Scientist: The target is a glutaredoxin family protein from Actinomycetes: MSEKTITMYGAEWCGDCRRTKKQLTELGVDFDYIDLVVEPEKADEAKEISGRTNIPVVVYPDGSHQVEPTNPEVLAKLKYLSFV

The starting minibinder is: GRRRRSDSEDSKYFMTLIYTLRYEYGLSNDEIREILENEEELEYIMNNYDDPEEAAAEAVRMVRERRAQ

Backbone model:
Amino acid sequence: MSEKTITMYGAEWCGDCRRTKKQLTELGVDFDYIDLVVEPEKADEAKEISGRTNIPVVVYPDGSHQVEPTNPEVLAKLKYLSFV
Amino acid sequence: GRRRRSDSEDSKYFMTLIYTLRYEYGLSNDEIREILENEEELEYIMNNYDDPEEAAAEAVRMVRERRAQ
């Protein structure tokens, strides 16, 4: 069975992005961070997943996603998927 | 500040800027990255142009002028 990986699209200048990235890091959750400053071609990917033009976008291994989530919303999803 | 966008508004602005640069002006990924990686320049553009389409036009002029030298 392949490794379950969360993918987060963001940018370091974005305060909400830094906050969510910090949350995942502090919880010890394994995730791939895609910095749209470094990989702007990935902006199409984030928009296709979310249907919106906002970041951060967090994508979970079950195929669900969140856009601009609060820390409680992220935590609830992590618990539901048994990451924490 | 009074003229500062919220984080959510900034994120929409940023994504719109990337899309405008790519699809309206046809910039390469390298050209777009050059614009975005200069944190001081990006911050200036986002703070001084309320409309991401105006920001894109200025960024295109700057990058194309720099590369033509």
């Amino acid at each position: 069975m392949s490794e379950k990986t969360i993918t987060m699209y963001g940018a370091e200048w974005c305060g909400d992005c830094r906050r969510t990235k910090k949350q995942l890091t502090e919880l010890g959750v394994d995730f791939d961070y895609i910095d749209l400053v470094v990989e702007p071609e990935k902006a199409d990917e984030a928009k296709e997943i979310s249907g919106r033009t906002n970041i951060p976008v967090v994508v979970y291994p079950d195929g669900s996603h969140q856009v601009e989530p609060t820390n409680p919303e992220v935590l609830a999803k992590l618990k539901y998927l048994s990451f924490v | 500040g009074r003229r500062r966008r919220s984080d959510s508004e900034d994120s929409k602005y940023f994504m719109t800027l990337i899309y405008t640069l790519r699809y309206e002006y046809g910039l390469s990924n390298d050209e777009i990255r050059e614009i975005l990686e200069n944190e001081e320049e990006l911050e200036y553009i986002m703070n001084n142009y309320d409309d991401p389409e105006e920001a894109a036009a200025e960024a295109v002029r700057m990058v194309r002028e720099r590369r033509a030298q």

Colleague: Every structure and outcome here is a computed prediction, not a measurement.

Scientist: In round one, how would you describe the impact of changing the binder's aspartate 7 to proline, threonine 16 to glutamate and glutamate 37 to methionine?

Colleague: Negligible, by prediction, so the starting design remains the parent we build on. Pro7 removes a negative charge beside target Asp16 but gives up most of that contact. Glu16 reaches target Thr53, and Met37 rests on target Val37 as the glutamate does.

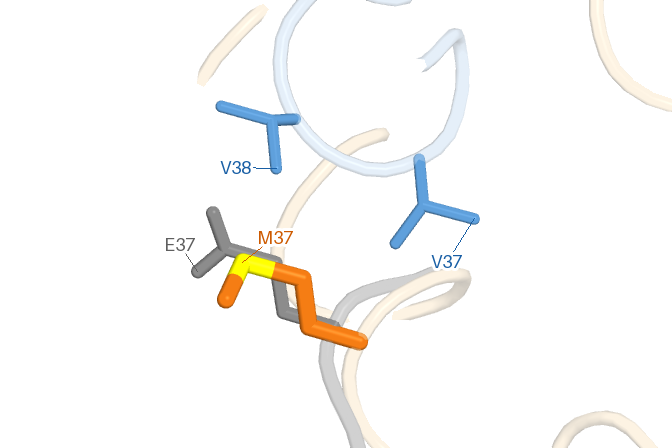
Glutamate 37 to methionine beside target Val37 and Val38, with the old side chain gray, the new one orange and target residues blue. Each close-up shows one of several predicted models, with close polar atoms joined by dashes; only those that persist from model to model count as bonds in the text.

Scientist: Could lysine 12 to asparagine, arginine 22 to valine and isoleucine 32 to lysine weaken the interaction?

Colleague: Yes, severely in the prediction, which finds no reliable placement. In the parent, Lys12 only grazes the target, but Arg22 hydrogen-bonds to target Pro40's backbone and Ile32 lies against that proline. Losing the bond while putting a charge beside the nonpolar ring may be responsible.

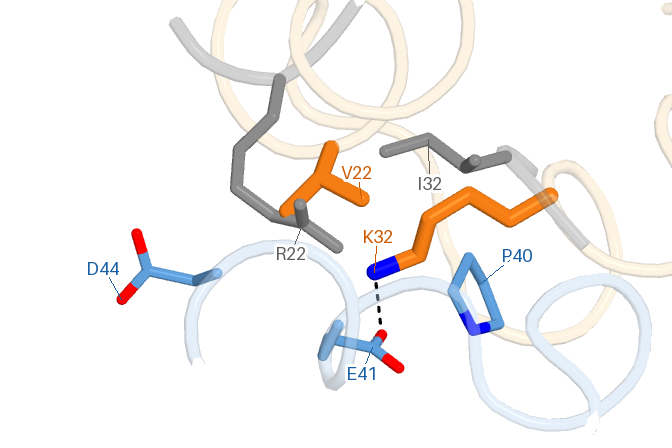
Arginine 22 to valine and isoleucine 32 to lysine, with target Pro40, Glu41 and Asp44.

Scientist: Do aspartate 10 to glycine, arginine 33 to isoleucine and leucine 36 to arginine weaken or strengthen the grip?

Colleague: They greatly weaken the predicted grip, leaving the binder's position uncertain. The original residues touch target Trp13, the Val38 backbone and Val37, respectively. Glycine can loosen a helix, isoleucine's side chain cannot hydrogen-bond, and arginine brings charge to a hydrophobic contact, so any could contribute.

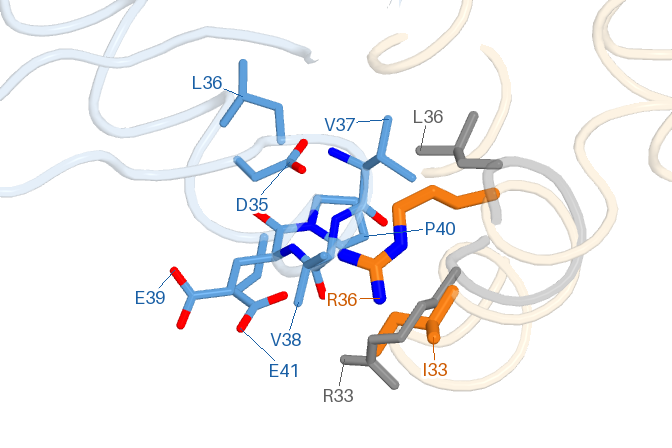
Leucine 36 to arginine and arginine 33 to isoleucine, overlaid on the parent's pose near target Val37, Val38 and Pro40.

Scientist: Would ordering tyrosine 13 to phenylalanine, glutamate 37 to methionine and methionine 46 to phenylalanine give me a better binder?

Colleague: Yes, a better one by prediction, and it becomes the parent. Phe46 settles against target Trp13, which Met46 only brushes. Binder position 13 makes no lasting contact either way, and Met37 stays on target Val37. The aromatic pairing is a plausible cause, though it isn't isolated.

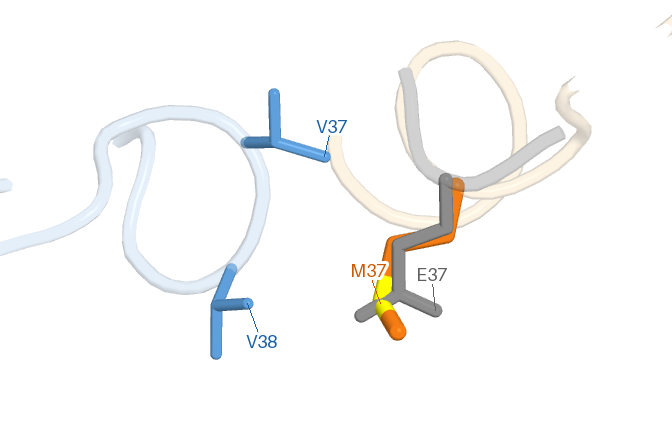
Glutamate 37 to methionine, with target Val37 and Val38.

Scientist: What is the impact of phenylalanine 14 to tyrosine with arginine 22 to proline?

Colleague: Strongly negative, the prediction says, with no dependable complex. Binder Phe14 sits among target Ala11, Trp13, Leu36, Val37 and Ile55, where a hydroxyl might lack a partner. Proline may distort the first helix, and it removes Arg22's bond to target Pro40 and salt bridge with target Asp44.

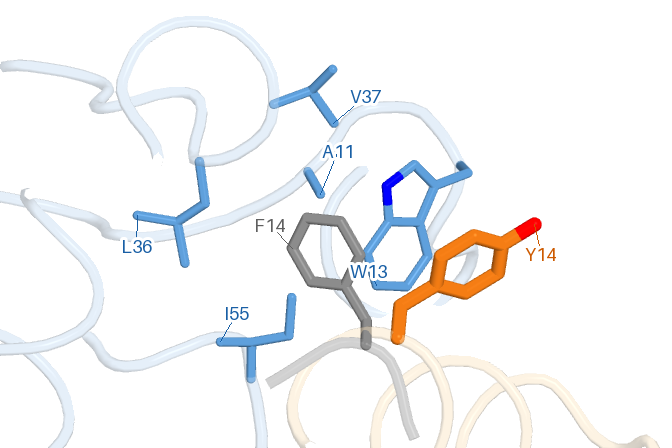
Phenylalanine 14 to tyrosine among target Ala11, Trp13, Leu36, Val37 and Ile55.

Scientist: Could lysine 12 to phenylalanine, phenylalanine 14 to tryptophan and leucine 36 to phenylalanine weaken the interaction?

Colleague: Yes, a large loss is expected, and no clear binding arrangement emerges. Binder Phe14 already occupies the hydrophobic patch, and binder Leu36 fits against target Val37 and Pro40. Larger rings may crowd those sites despite their suitable chemistry.

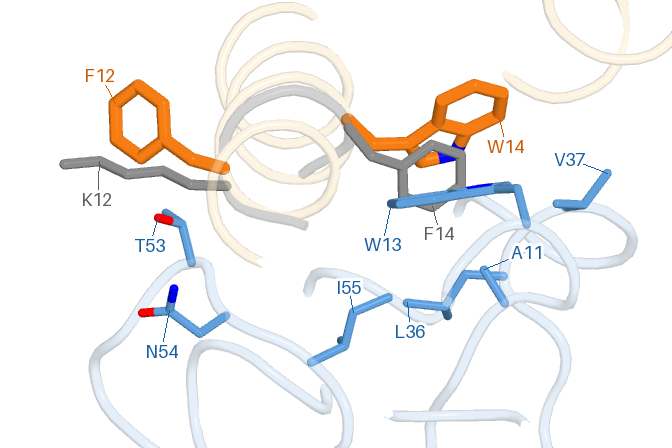
Phenylalanine 14 to tryptophan and lysine 12 to phenylalanine, near target Trp13, Thr53, Asn54 and Ile55.

Scientist: Do methionine 15 to lysine, asparagine 29 to methionine and leucine 36 to serine loosen or tighten the grip?

Colleague: They loosen it greatly in the model, which cannot place the binder with confidence. The parent's Met15 nestles among target Leu36, Ala43, Thr53 and Ile55, where a charge is probably costly. Serine offers target Val37 little nonpolar surface, and binder Asn29's contact with target Glu41 may also suffer.

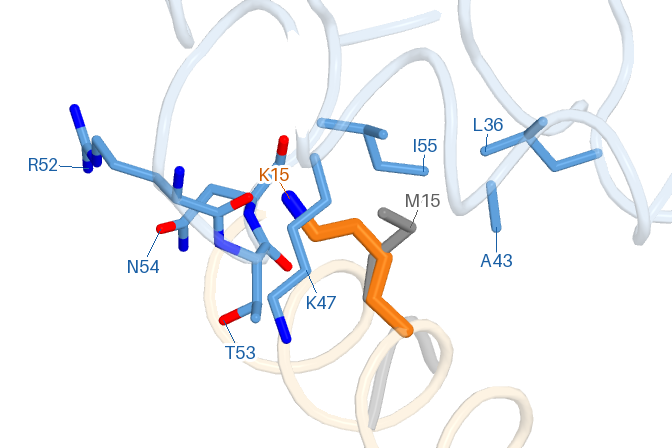
Methionine 15 to lysine, overlaid on the parent's pose near target Leu36, Ala43, Thr53 and Ile55.

Scientist: Would arginine 22 to tyrosine and leucine 36 to isoleucine give me a better binder?

Colleague: No, a worse one is predicted. Tyr22 lies against target Pro40 and Glu41 and bonds to the latter's backbone, but forfeits the salt bridge with target Asp44. Ile36 keeps leucine's partners, while binder Phe14 loses target Ile55. Either loss could matter.

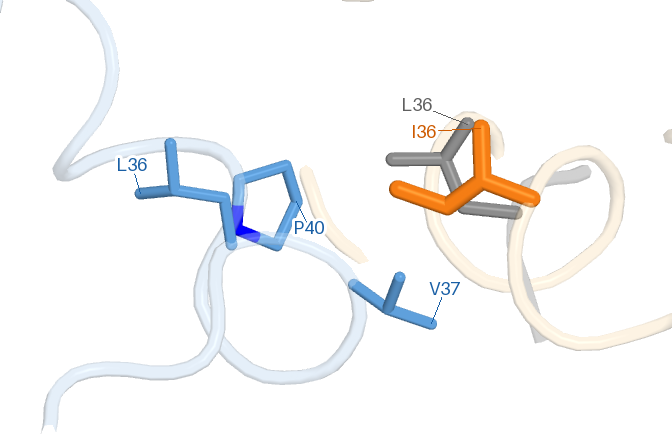
Leucine 36 to isoleucine, with target Leu36, Val37 and Pro40.

Scientist: How do tyrosine 23 to lysine, leucine 36 to tyrosine and phenylalanine 46 to methionine affect binding?

Colleague: Very negatively, as modelled. Lys23 forms a salt bridge with target Asp44 in place of a hydrogen bond, and Tyr36 trades target Pro40 for Trp13. However, binder residues 10 and 46 lose that tryptophan, and Ser8 loses its backbone bond to target Asn54. The first helix may sit less well.

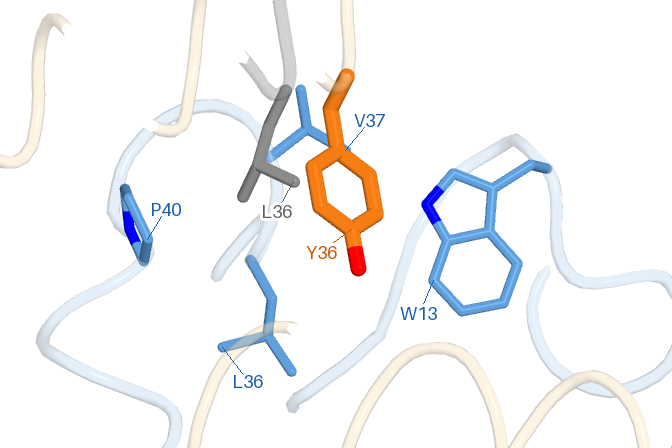
Leucine 36 to tyrosine, with target Trp13, Leu36, Val37 and Pro40.

Scientist: Could phenylalanine 14 to leucine and isoleucine 32 to tyrosine weaken the interaction?

Colleague: Yes, predicted binding falls sharply, with no trustworthy placement. Leucine may underfill the patch around target Trp13 and Ile55, while tyrosine may be too bulky where Ile32 meets target Pro40.

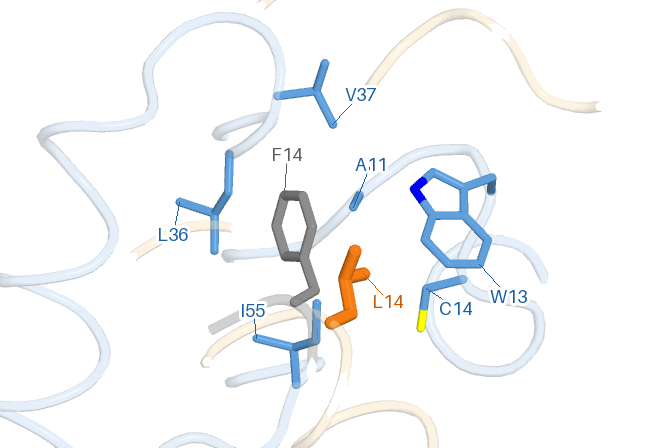
Phenylalanine 14 to leucine, with target Trp13, Leu36, Val37 and Ile55.

Scientist: Do aspartate 7 to leucine, arginine 33 to methionine and methionine 37 to arginine weaken or strengthen the grip?

Colleague: They weaken the computed grip. Leu7 still touches target Asp16, and Arg37 target Val37. Met33 rests on target Val38 but lacks arginine's bond to that backbone, its salt bridge with target Glu41 and its contact with target Pro40. Binder Leu36 also loses that proline. These losses probably outweigh any relief of repulsion at position 7.

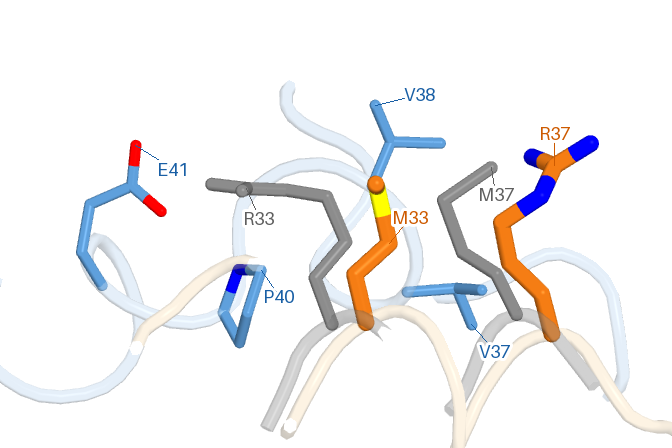
Arginine 33 to methionine and methionine 37 to arginine, with target Val37, Val38, Pro40 and Glu41.

Scientist: Would ordering serine 11 to arginine, isoleucine 18 to leucine and tyrosine 23 to phenylalanine improve my binder?

Colleague: No, it is predicted to be far worse, with its docking unresolved. Binder Ser11 hydrogen-bonds to target Ile55's backbone, probably too close for arginine to fit. Phe23 lacks the hydroxyl that bonds to target Asp44, and Leu18 reshapes a side chain that meets target Pro40 and Ala43.

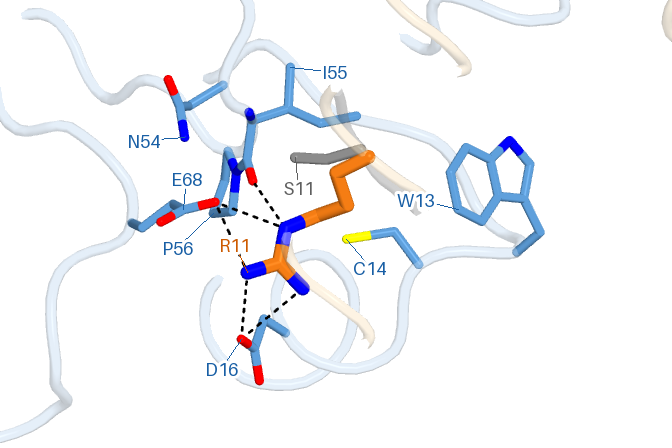
Serine 11 to arginine, with target Trp13, Asn54, Ile55 and Glu68.

Scientist: What impact do aspartate 7 to glutamate, methionine 37 to arginine and leucine 42 to lysine have?

Colleague: A negative one, by prediction. Glu7 bonds to the backbone of target Gly15 and Asp16 but keeps like charges together. Arg37 nearly leaves target Val37, and binder Leu36 loses target Pro40, suggesting poorer packing along the second helix. Position 42 only skims target Trp13 either way.

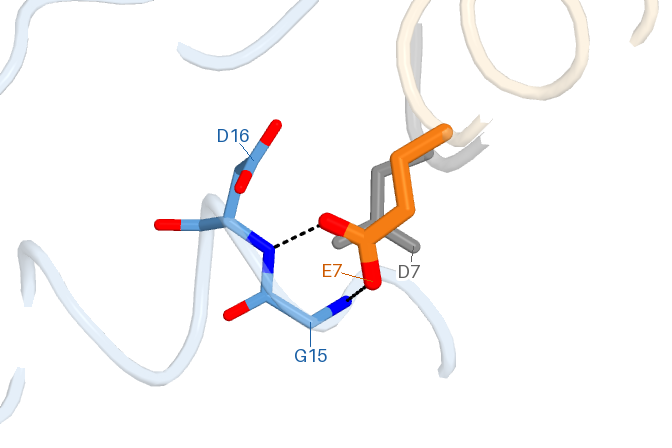
Aspartate 7 to glutamate, with target Gly15 and Asp16.

Scientist: Could threonine 16 to valine, methionine 37 to phenylalanine and phenylalanine 46 to leucine weaken the interaction?

Colleague: Yes, it is expected to weaken. Val16, like threonine, hardly reaches target Thr53, and Phe37 adds contact with target Val38. But Leu46 loses target Trp13, as methionine does in round nine, which suggests an aromatic ring is useful there.

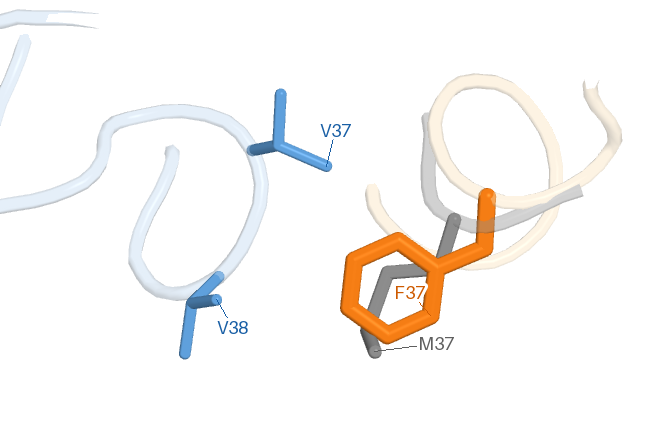
Methionine 37 to phenylalanine, with target Val37 and Val38.

Scientist: Do aspartate 7 to proline, methionine 37 to glutamine and tyrosine 49 to phenylalanine loosen or tighten the grip?

Colleague: They tighten the predicted grip, making this the parent. Gln37 keeps the packing on target Val37 and adds a hydrogen bond to its backbone, while binder Arg33 gains packing on target Val38. Phe49 has no stable target contact. Pro7 removes the charge beside target Asp16, but also appears in neutral round one, so the new bond may matter more.

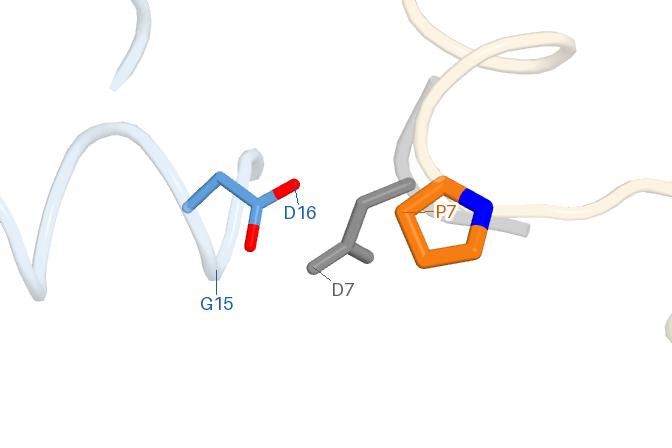
Aspartate 7 to proline, with target Gly15 and Asp16.

Scientist: Would serine 8 to arginine, methionine 15 to isoleucine and glutamine 37 to arginine give me a better binder?

Colleague: No, a much worse one in the model. Arg8 forms a salt bridge with target Glu68, but approaches the positive target Arg52 and loses serine's bonds to target Asn54. Binder Ser11's bonds to target Asn54 and Glu68 go too. Ile15 misses target Leu36 and Ala43, and Arg37 drops the bond to target Val37. The salt bridge apparently cannot compensate.

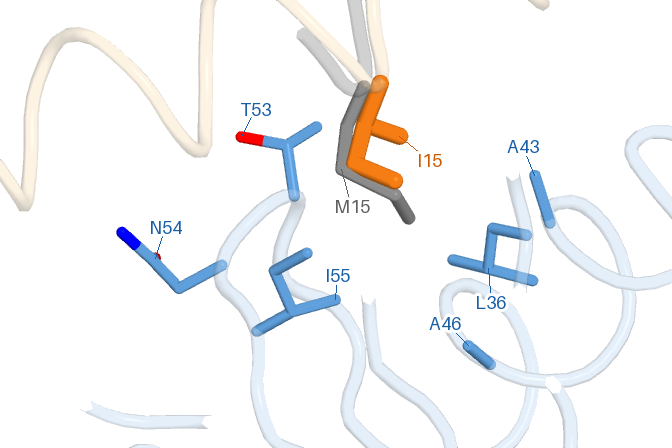
Methionine 15 to isoleucine, with target Leu36, Ala43, Thr53 and Ile55.

Scientist: How would you describe the impact of threonine 20 to serine, alanine 57 to arginine and valine 60 to alanine?

Colleague: Positive, by prediction, and all three carry forward. None of these positions holds a target contact before or after, and binder Met15 even loses target Leu36. The contacts don't explain this gain.

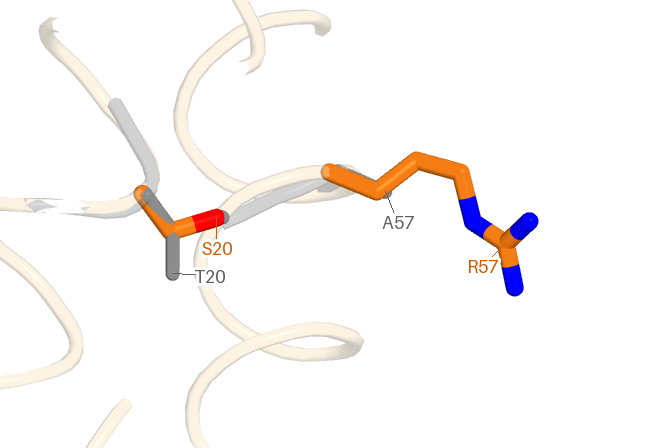
Threonine 20 to serine and alanine 57 to arginine, with no target residue close enough to draw.

Scientist: Could arginine 4 to asparagine and threonine 16 to glutamate weaken the interaction?

Colleague: Unlikely; it is predicted to strengthen, and this becomes the parent. The longer Glu16 packs against and hydrogen-bonds to target Thr53, which threonine scarcely reaches. Position 4 stays unengaged, and binder Asn29 loses target Glu41. The new bond may help; Glu16 lacks it in round one, which brings no gain.

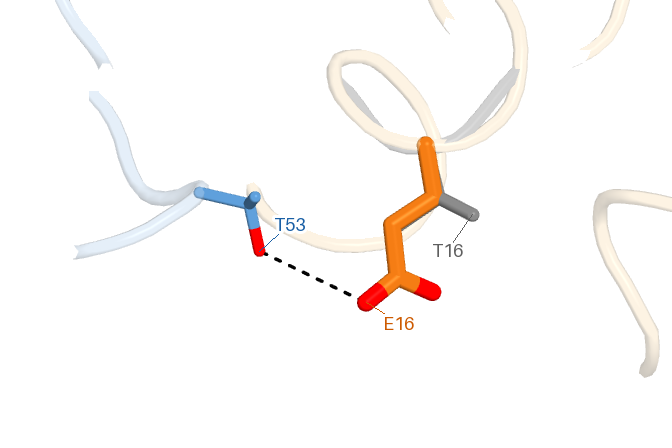
Threonine 16 to glutamate, with target Thr53.

Scientist: Do serine 8 to aspartate, methionine 15 to glutamate and tyrosine 23 to tryptophan weaken or strengthen the grip?

Colleague: They weaken it greatly, as computed. Asp8 loses serine's hydrogen bonds and sits near the acidic target Asp16 and Glu68. Glu15 loses target Ala43 and puts charge against target Ile55. Trp23 preserves the contacts with target Asp44, so the new acids are the likelier causes.

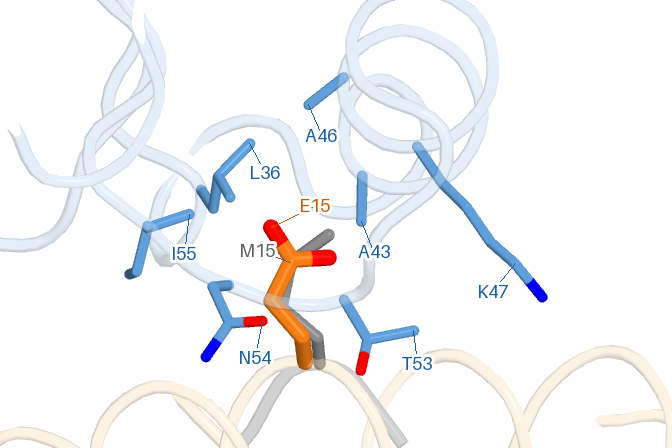
Methionine 15 to glutamate, with target Ala43, Lys47, Thr53 and Ile55.

Scientist: Which design comes out best overall?

Colleague: The parent from round eighteen, with a confidently modelled interface and far better predicted binding than the start. It carries Asn4, Pro7, Phe13, Glu16, Ser20, Gln37, Phe46, Phe49, Arg57 and Ala60: GRRNRSPSEDSKFFMELIYSLRYEYGLSNDEIREILQNEEELEYIFNNFDDPEEAAREAARMVRERRAQ

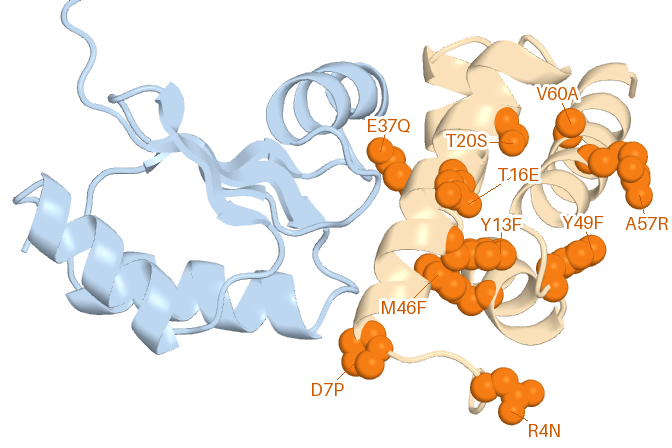
The final complex, with the target pale blue, the binder pale orange and side chains that differ from the start as orange spheres.

Scientist: What does this target want from a binder?

Colleague: Substitutions come in groups, so individual preferences are inferences. The predictions favor a closely fitted hydrophobic center: binder Phe14 in the patch around target Trp13, flexible Met15 against target Ala43 and Ile55, and aromatic Phe46 on target Trp13. The binder's aliphatic Ile18, Ile32 and Leu36 cover target Pro40.

Around that center, they favor hydrogen-bonding side chains of the right length. The binder's small Ser8 and Ser11 engage target Asn54 and Glu68, Glu16 reaches target Thr53, Tyr23 meets target Asp44, and Gln37 bonds to target Val37's backbone. Binder Arg22 and Arg33 suit the acidic surface around target Glu41.

They disfavor sets of substitutions that resize binder Phe14, replace binder Leu36 or either of those arginines, put charge at binder positions 8, 11 or 15, or place arginine at 37.